# Shaping a nanobody against a death-on-curing family toxin

The target, a bacterial type II toxin-antitoxin system death-on-curing family toxin: MNGEYTFLTYDDVLELHGDMIRHFGGSPGLRDQGLLESALAQPMQSFGGQYVHENIFDMAAAYCFHIAKNHPFVDGNKRTAAYAALIFFGANGIQMSPDPEDFARVVNDVAAGAMSKEALTEYFRKHAAGS

The starting binder, a 125-residue nanobody: QVQLVESGGGLVQTGGSLRLSCAASGRTRLIYAMGWFRQAPGKEREFVSSINWYNGNTFYANSVKGRFTISRDNAKNTVYLQMNSLKAEDTAVYYCAASLTSGLRDYDLDLVSYWGQGTQVTVSS

Computed backbone of the complex, before any changes:
């Protein structure tokens, strides 16, 4: 496939979620395994040997968007969605450091249906250059 | 989960040197940064130094700049803290820290994801 990427595994995201609950509170637990699996499949989805999400920013947006929208956990879905994208960037050599309060607003908008995946891609692209 | 094991602490005279090691195991690919914090008796745990895992960038508390050097060995998933020109004020328990979400800086205690058990460093006259 074009480009080599380090993707997050199912177990990676479970550990990230546990970390988020430990640090920020809320009830632990996975509400729906299939919804998590569906969300994590999106960034690596391919057709004809090409990734559907064609670059690292689209892939990170897919992690954030689909985890937030699918709501697979009892609590911490938005926070896990946000940090999954940040960890994905870091695992692929990109430092992403958006303002925490602004990023929380963005992820809230994603979860509420007010922000598209494409707009989230542009948000990440804009903030990578400023880190 | 990530496990952190420190080593290299001990008793050393003022002006001396020690090298601390911290070996990480488990799901280490999730690590964004590793570093060192320290806690003297009766004081709050404070940042010492950190290194970003993927690009190697380093950060230091002002009190240790020029005396301490952090480095990493990616093949061994190990971080080192070379401590030179040690002073009595460096006496503390040194904790290895790993963060999944942050580069670890002065205010990042709340974003540390995993801590080691700590290793004692005692600097005497």
């Amino acid at each position: 496939m074009n480009g080599e990427y380090t993707f997050l595994t199912y177990d990676d995201v479970l550990e990230l979620h546990g970390d988020m609950i430990r640090h920020f509170g809320g009830s632990p637990g996975l509400r729906d395994q299939g919804l998590l699996e569906s969300a994590l499949a999106q960034p690596m989805q391919s057709f004809g040997g090409q990734y559907v999400h064609e670059n690292i920013f689209d892939m990170a947006a897919a992690y954030c968007f689909h985890i937030a929208k699918n709501h697979p956990f009892v609590d911490g879905n938005k926070r896990t969605a946000a940090y999954a994208a940040l960890i994905f960037f870091g695992a692929n050599g990109i430092q992403m450091s958006p303002d925490p309060e602004d990023f929380a607003r963005v992820v809230n908008d994603v979860a509420a249906g007010a922000m598209s995946k494409e707009a989230l891609t542009e948000y990440f692209r804009k903030h990578a250059a400023g880190s | 989960q990530v496990q952190l094991v420190e080593s290299g602490g001990g008793l050393v005279q003022t002006g001396g040197s020690l090298r601390l090691s911290c070996a990480a195991s488990g799901r280490t690919r999730l690590i964004y940064a590793m570093g060192w914090f320290r806690q003297a008796p009766g004081k709050e745990r404070e940042f010492v130094s950190s290194i970003n895992w993927y690009n190697g960038n380093t950060f230091y508390a002002n009190s240790v700049k020029g005396r301490f050097t952090i480095s990493r060995d990616n093949a061994k998933n190990t971080v080192y803290l070379q401590m030179n020109s040690l002073k009595a004020e460096d006496t503390a328990v040194y904790y290895c820290a790993a963060s999944l979400t942050s580069g670890l800086r002065d205010y990042d205690l709340d974003l540390v994801s995993y801590w080691g058990q700590g290793t004692q460093v005692t600097v005497s006259s």

The site combined a helical stretch of the target, with acidic D12, E15 and D19 followed by M20, R22, H23 and F24, and a largely nonpolar helical patch of Y83, L86, I87, G90 and A91. Loops including F7 and G93 to P100 bordered it. Numbering runs sequentially along each chain, without an antibody scheme, and all substitutions were in the binder. Every structure and outcome here was predicted, so the effects on binding are plausible estimates that no experiment has checked.

## R27K/Y32V/L111V/Y114N

The starting nanobody had no reliable placement on the toxin, so the old residues, two in CDR1 and two in CDR3, had no known partners. Predicted binding was reduced. The variant also lacked a convincing pose, leaving no contacts to explain the decline.

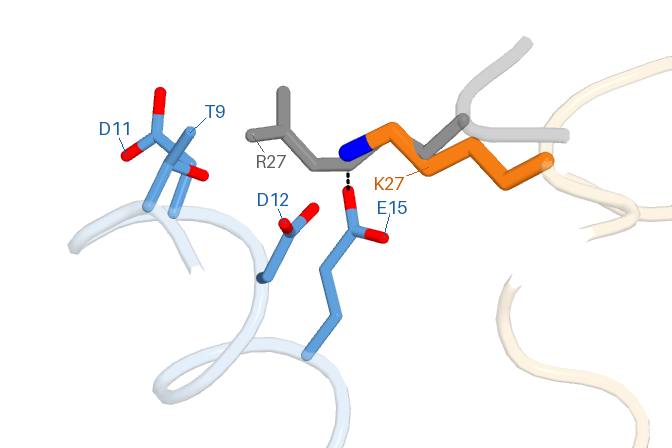
R27K near target D11, D12 and E15, with the old side chain gray, the new one orange and target residues blue. In every panel, a dashed line is a polar contact in that particular model; some don't hold up in repeat predictions, and the text doesn't count them.

## R29K/L30F

This CDR1 pair kept a positive charge and enlarged a hydrophobic side chain, again with no established contacts to replace. The variant was predicted to bind worse. Its placement remained uncertain, and the starting design stayed the parent sequence.

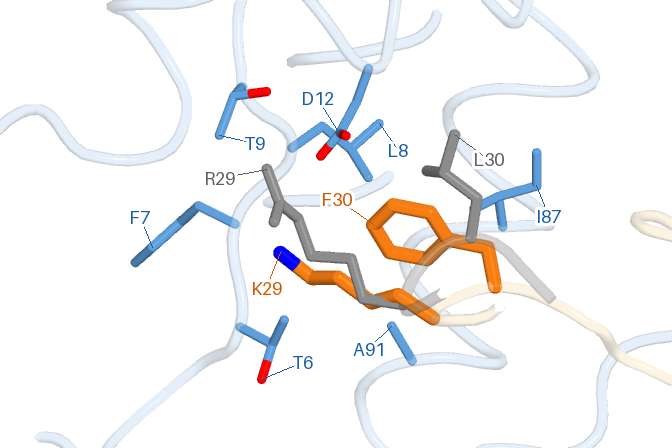
L30F and R29K near target F7, D12 and I87.

## R27N/Y54R/L100K/L109R

These substitutions removed an arginine from CDR1 and added basic residues to CDR2 and CDR3, all at positions without defined partners. The modelled interface improved, and this became the parent sequence.

A credible pose emerged. Binder N27 hydrogen-bonded to target E15, R54 rested against A91, and K100 formed a salt bridge with E15 while touching I87. R109 found no consistent partner. Polar groups facing the acidic helix may have helped, though no substitution was tested alone.

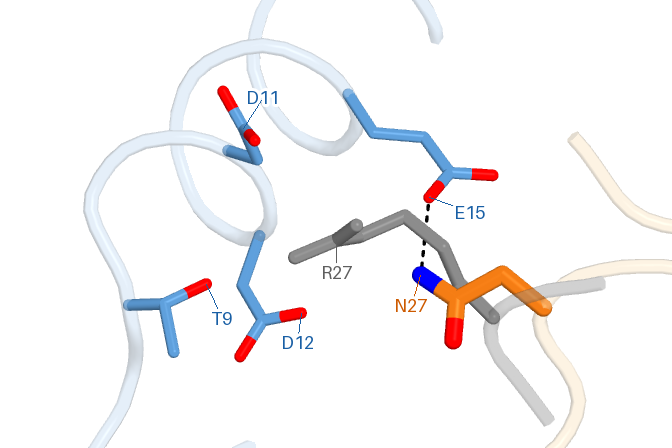
R27N beside target D11, D12 and E15.

## R29T/L30V/Y32N/S113H

In CDR1, R29 formed a salt bridge with target D12, L30 lay against D12 and I87, and Y32 covered G90. In CDR3, S113 only grazed D19 and H23. Predicted binding fell sharply, and the pose became unreliable. Shortening all three CDR1 side chains probably sacrificed both charge pairing and nonpolar coverage.

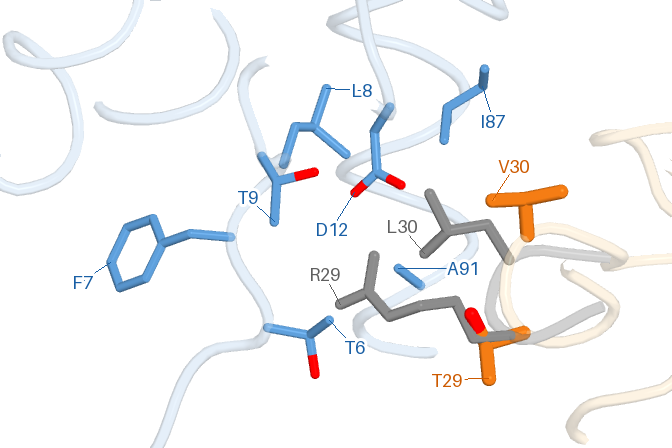
L30V and R29T, overlaid on the parent's pose, near target F7, D12 and I87.

## L30F/Y32A

Here the leucine touching target D12 and I87 grew, while the tyrosine over G90 shrank to a methyl side chain. The modelled interaction got weaker, with no dependable placement. Phenylalanine may have crowded its site, or alanine may have left G90 uncovered. A glycine in a helix exposes a flat surface that suits an aromatic ring.

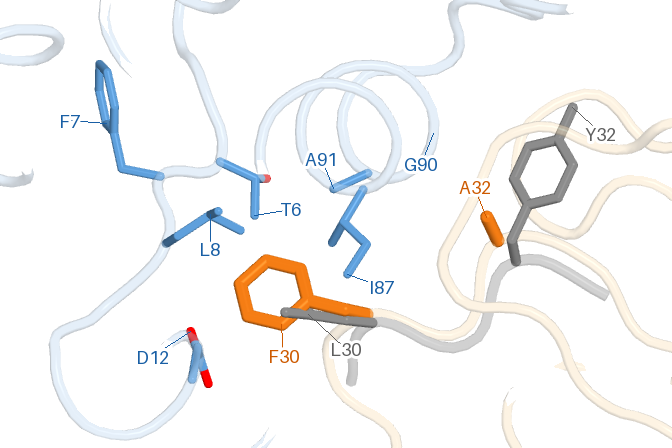
L30F and Y32A near target D12, I87 and G90.

## K100L/T101E

In CDR3, K100 paired with target E15 and touched I87, while T101 sat against Y83 and I87. This variant was predicted to bind much worse and had no trustworthy pose. It removed a salt bridge and brought a carboxylate to a nonpolar patch, where shedding water is costly. Either could have contributed.

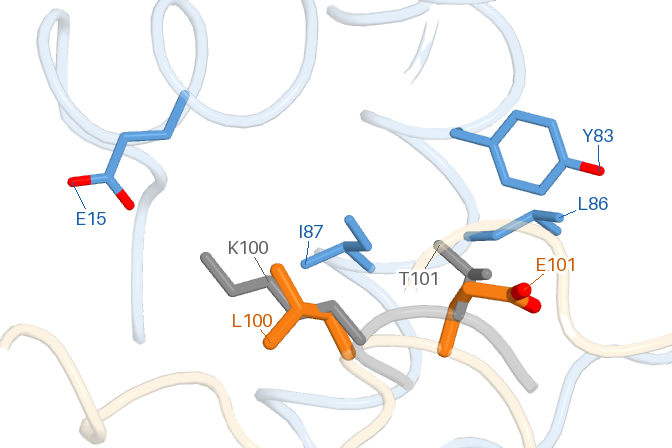
T101E and K100L near target E15, Y83, L86 and I87.

## Y32E/R105Q/L111N

Binder Y32 covered target G90, while in CDR3 R105 brushed Q95 and L111 leaned on F24. The modelled interface deteriorated badly, and the nanobody no longer docked convincingly. Replacing two packing residues with a charge and an amide was the likeliest cause.

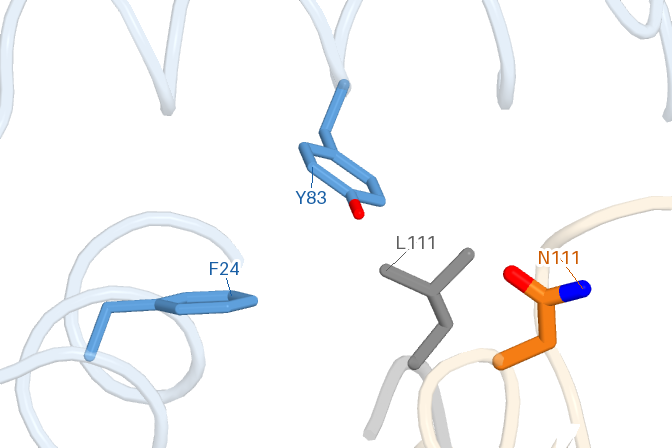
L111N beside target F24 and Y83.

## R29S/L30V/R105M/D110E

Binder R29 and L30 met target D12, with L30 also reaching I87. R105 and D110 had only marginal contact with Q95 and H23, respectively. Predicted binding was greatly reduced, and no clear pose survived. Like the earlier variant containing R29T/L30V, this one lost the D12 charge partner and shortened the leucine, which suggested that the pair mattered.

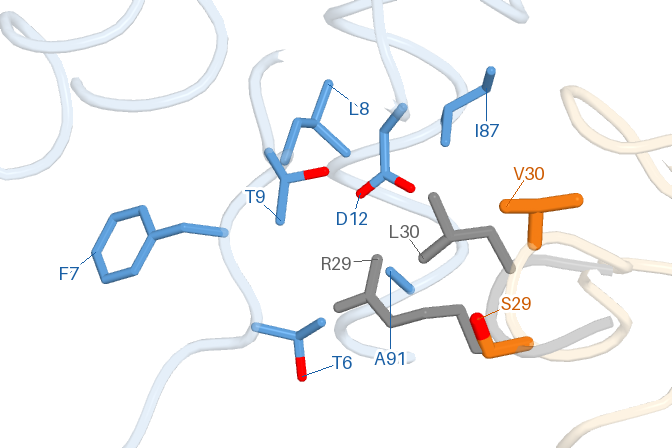
L30V and R29S, overlaid on the parent's pose, near target F7, D12 and I87.

## N27Y/V112N

In CDR1, N27 hydrogen-bonded to target E15, and in CDR3, V112 just reached H23. The modelled interaction got stronger, making this the new parent sequence.

Y27 lay across target D12 and E15 and hydrogen-bonded to D12, including its backbone, while N112 touched Y83. Elsewhere, binder Q1 met R22, Y114 met D19, and G103 made a backbone hydrogen bond to Q95. K100 lost its E15 salt bridge and T101 its Y83 contact. Tyrosine's combination of a broad ring and a hydrogen-bond donor plausibly suited the acidic helix, although N112 may have shared the credit.

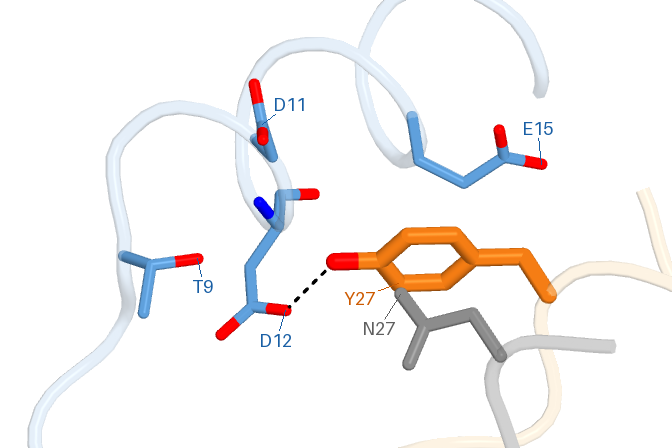
N27Y beside target D11, D12 and E15.

## Y27R/S102R/R109E

Binder Y27 engaged target D12 and E15, S102 touched Q95, and R109 skimmed P100. Predicted binding was reduced.

R27 kept contact with E15 but not D12, R102 still touched Q95, and E109 had no stable partner. Binder K100 regained its E15 salt bridge and L111 met H23, but the Q1 and Y114 packing disappeared. Losing the tyrosine's hold on D12 may have outweighed the gains.

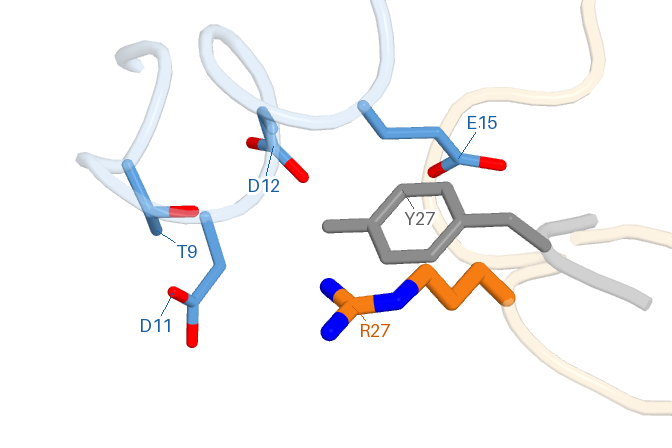
Y27R beside target D11, D12 and E15.

## Y27N/R29N/S102T

Binder Y27 and R29 both held target D12, by hydrogen bonding and a salt bridge respectively, and S102 touched Q95. The variant was predicted to bind far worse, with no credible placement. Asparagine at 27 had supported a pose before, so suspicion fell on losing R29 as well.

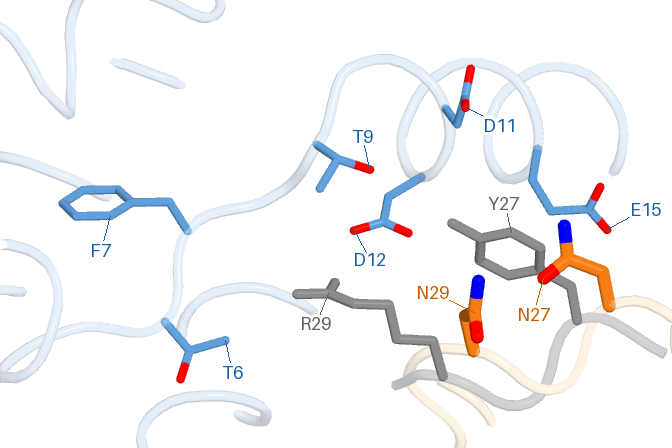
Y27N and R29N near target F7, D12 and E15.

## Y27N/L30E/Y114R

Binder Y27 spanned target D12 and E15, L30 touched D12 and I87, and Y114 in CDR3 packed against D19 and hydrogen-bonded to it. The modelled interaction became much weaker, and the pose uncertain. Besides the loss of both rings, a glutamate between acidic D12 and hydrophobic I87 would probably have suited neither neighbor.

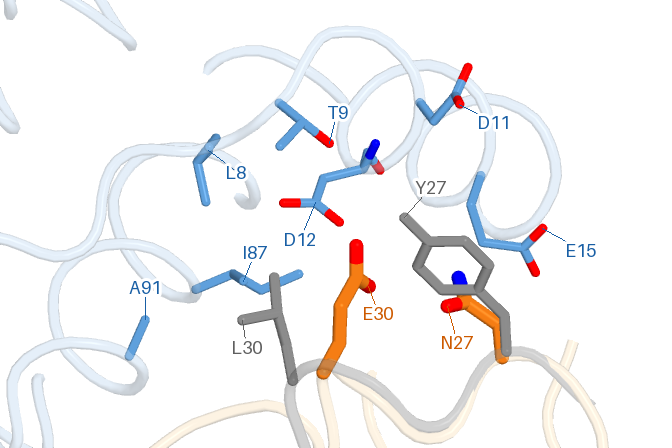
Y27N and L30E, overlaid on the parent's pose, near target D12, E15 and I87.

## Y27R/R54Y/S102A/R109A

Binder Y27 was bonded to target D12 and S102 touched Q95. R54 lightly contacted G90 and A91, as R109 did P100. Predicted binding dropped steeply, and no reliable pose remained. Y27R had retained a pose earlier, so the other substitutions probably contributed, though their modest contacts did not explain so large a loss.

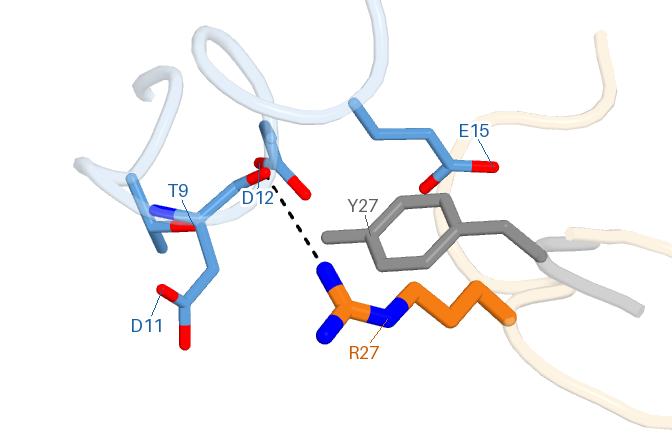
Y27R near target D11, D12 and E15.

## Y32F/K100L/N112I

Binder Y32 covered target G90, K100 touched I87 and now paired with D19, and N112 rested on Y83. With all three made more hydrophobic, predicted binding improved, and the substitutions were carried forward.

F32 extended across target G90, G93 and Q95, and L100 kept the I87 contact. I112 nestled among D19, M20, H23 and Y83, with a backbone hydrogen bond to Y83. Binder T101 regained Y83, while L111 left F24. Fuller packing between the helices was a likely benefit. The lysine's salt bridge was dispensable here, which pointed toward T101E in the earlier K100L/T101E loss.

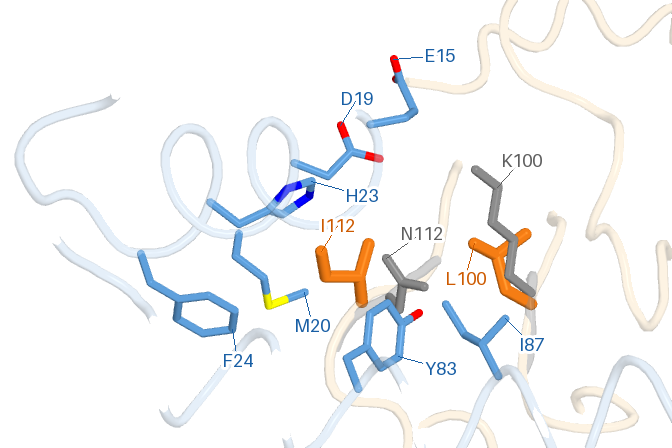
N112I and K100L among target D19, M20, H23, Y83 and I87.

## Y27R/I112V

Binder Y27 lay on target D12 and E15, hydrogen-bonding to D12, and I112 filled the space among D19, M20, H23 and Y83. The modelled interface deteriorated severely.

The nanobody shifted. R27 formed salt bridges with target D11, D12 and E15, but V112 only grazed R22 and H23. Binder L30 traded I87 for E15, F32 left G90, and Q1 left R22, while R54 reached L86 and L100 reached D19. The added charge pairs apparently could not repay the lost packing, though either substitution might have caused the shift.

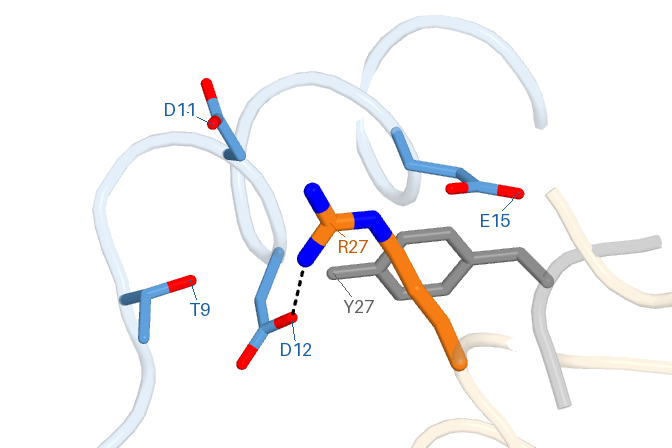
Y27R beside target D11, D12 and E15.

## The resulting design

The best design overall was the Y32F/K100L/N112I variant, which differed from the start by R27Y/Y32F/Y54R/L109R/V112I. It had a confidently modelled interface and was predicted to bind far better than the start.

Its sequence: QVQLVESGGGLVQTGGSLRLSCAASGYTRLIFAMGWFRQAPGKEREFVSSINWRNGNTFYANSVKGRFTISRDNAKNTVYLQMNSLKAEDTAVYYCAASLTSGLRDYDRDLISYWGQGTQVTVSS

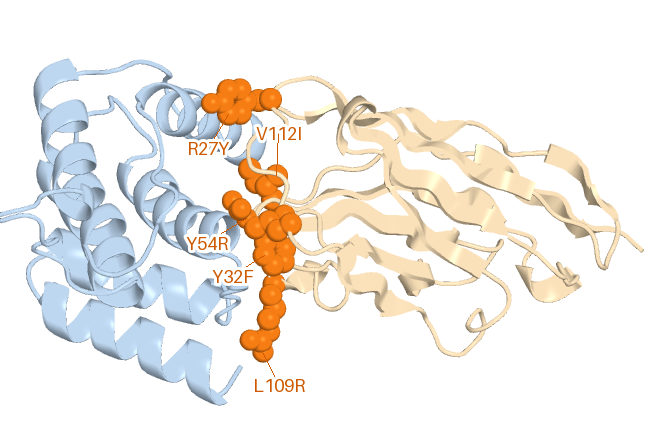
The final complex, with the target pale blue, the binder pale orange and side chains that differ from the start as orange spheres.

## What this target wants from a binder

At the acidic helix, the predictions favored binder Y27 and Y114, whose rings packed and hydrogen-bonded at target D12 and D19, with R29 supplying a salt bridge to D12. Around target Y83 and I87, they favored largely nonpolar contacts from L30, L100, T101 and L111, with I112 reaching across to M20 and H23. An aromatic residue at 32 suited target G90. At the rim, binder R54, G103 and R109 added hydrogen bonds involving the backbone at target G90, Q95 and S97.

The predictions disfavored variants with acidic residues at binder positions 30, 32 or 101, shorter side chains at 29, 30 or 32, or arginine in place of Y27. Because substitutions always came in groups, these preferences remained inferences, but close packing with well-placed polar groups generally fared better than extra positive charge alone.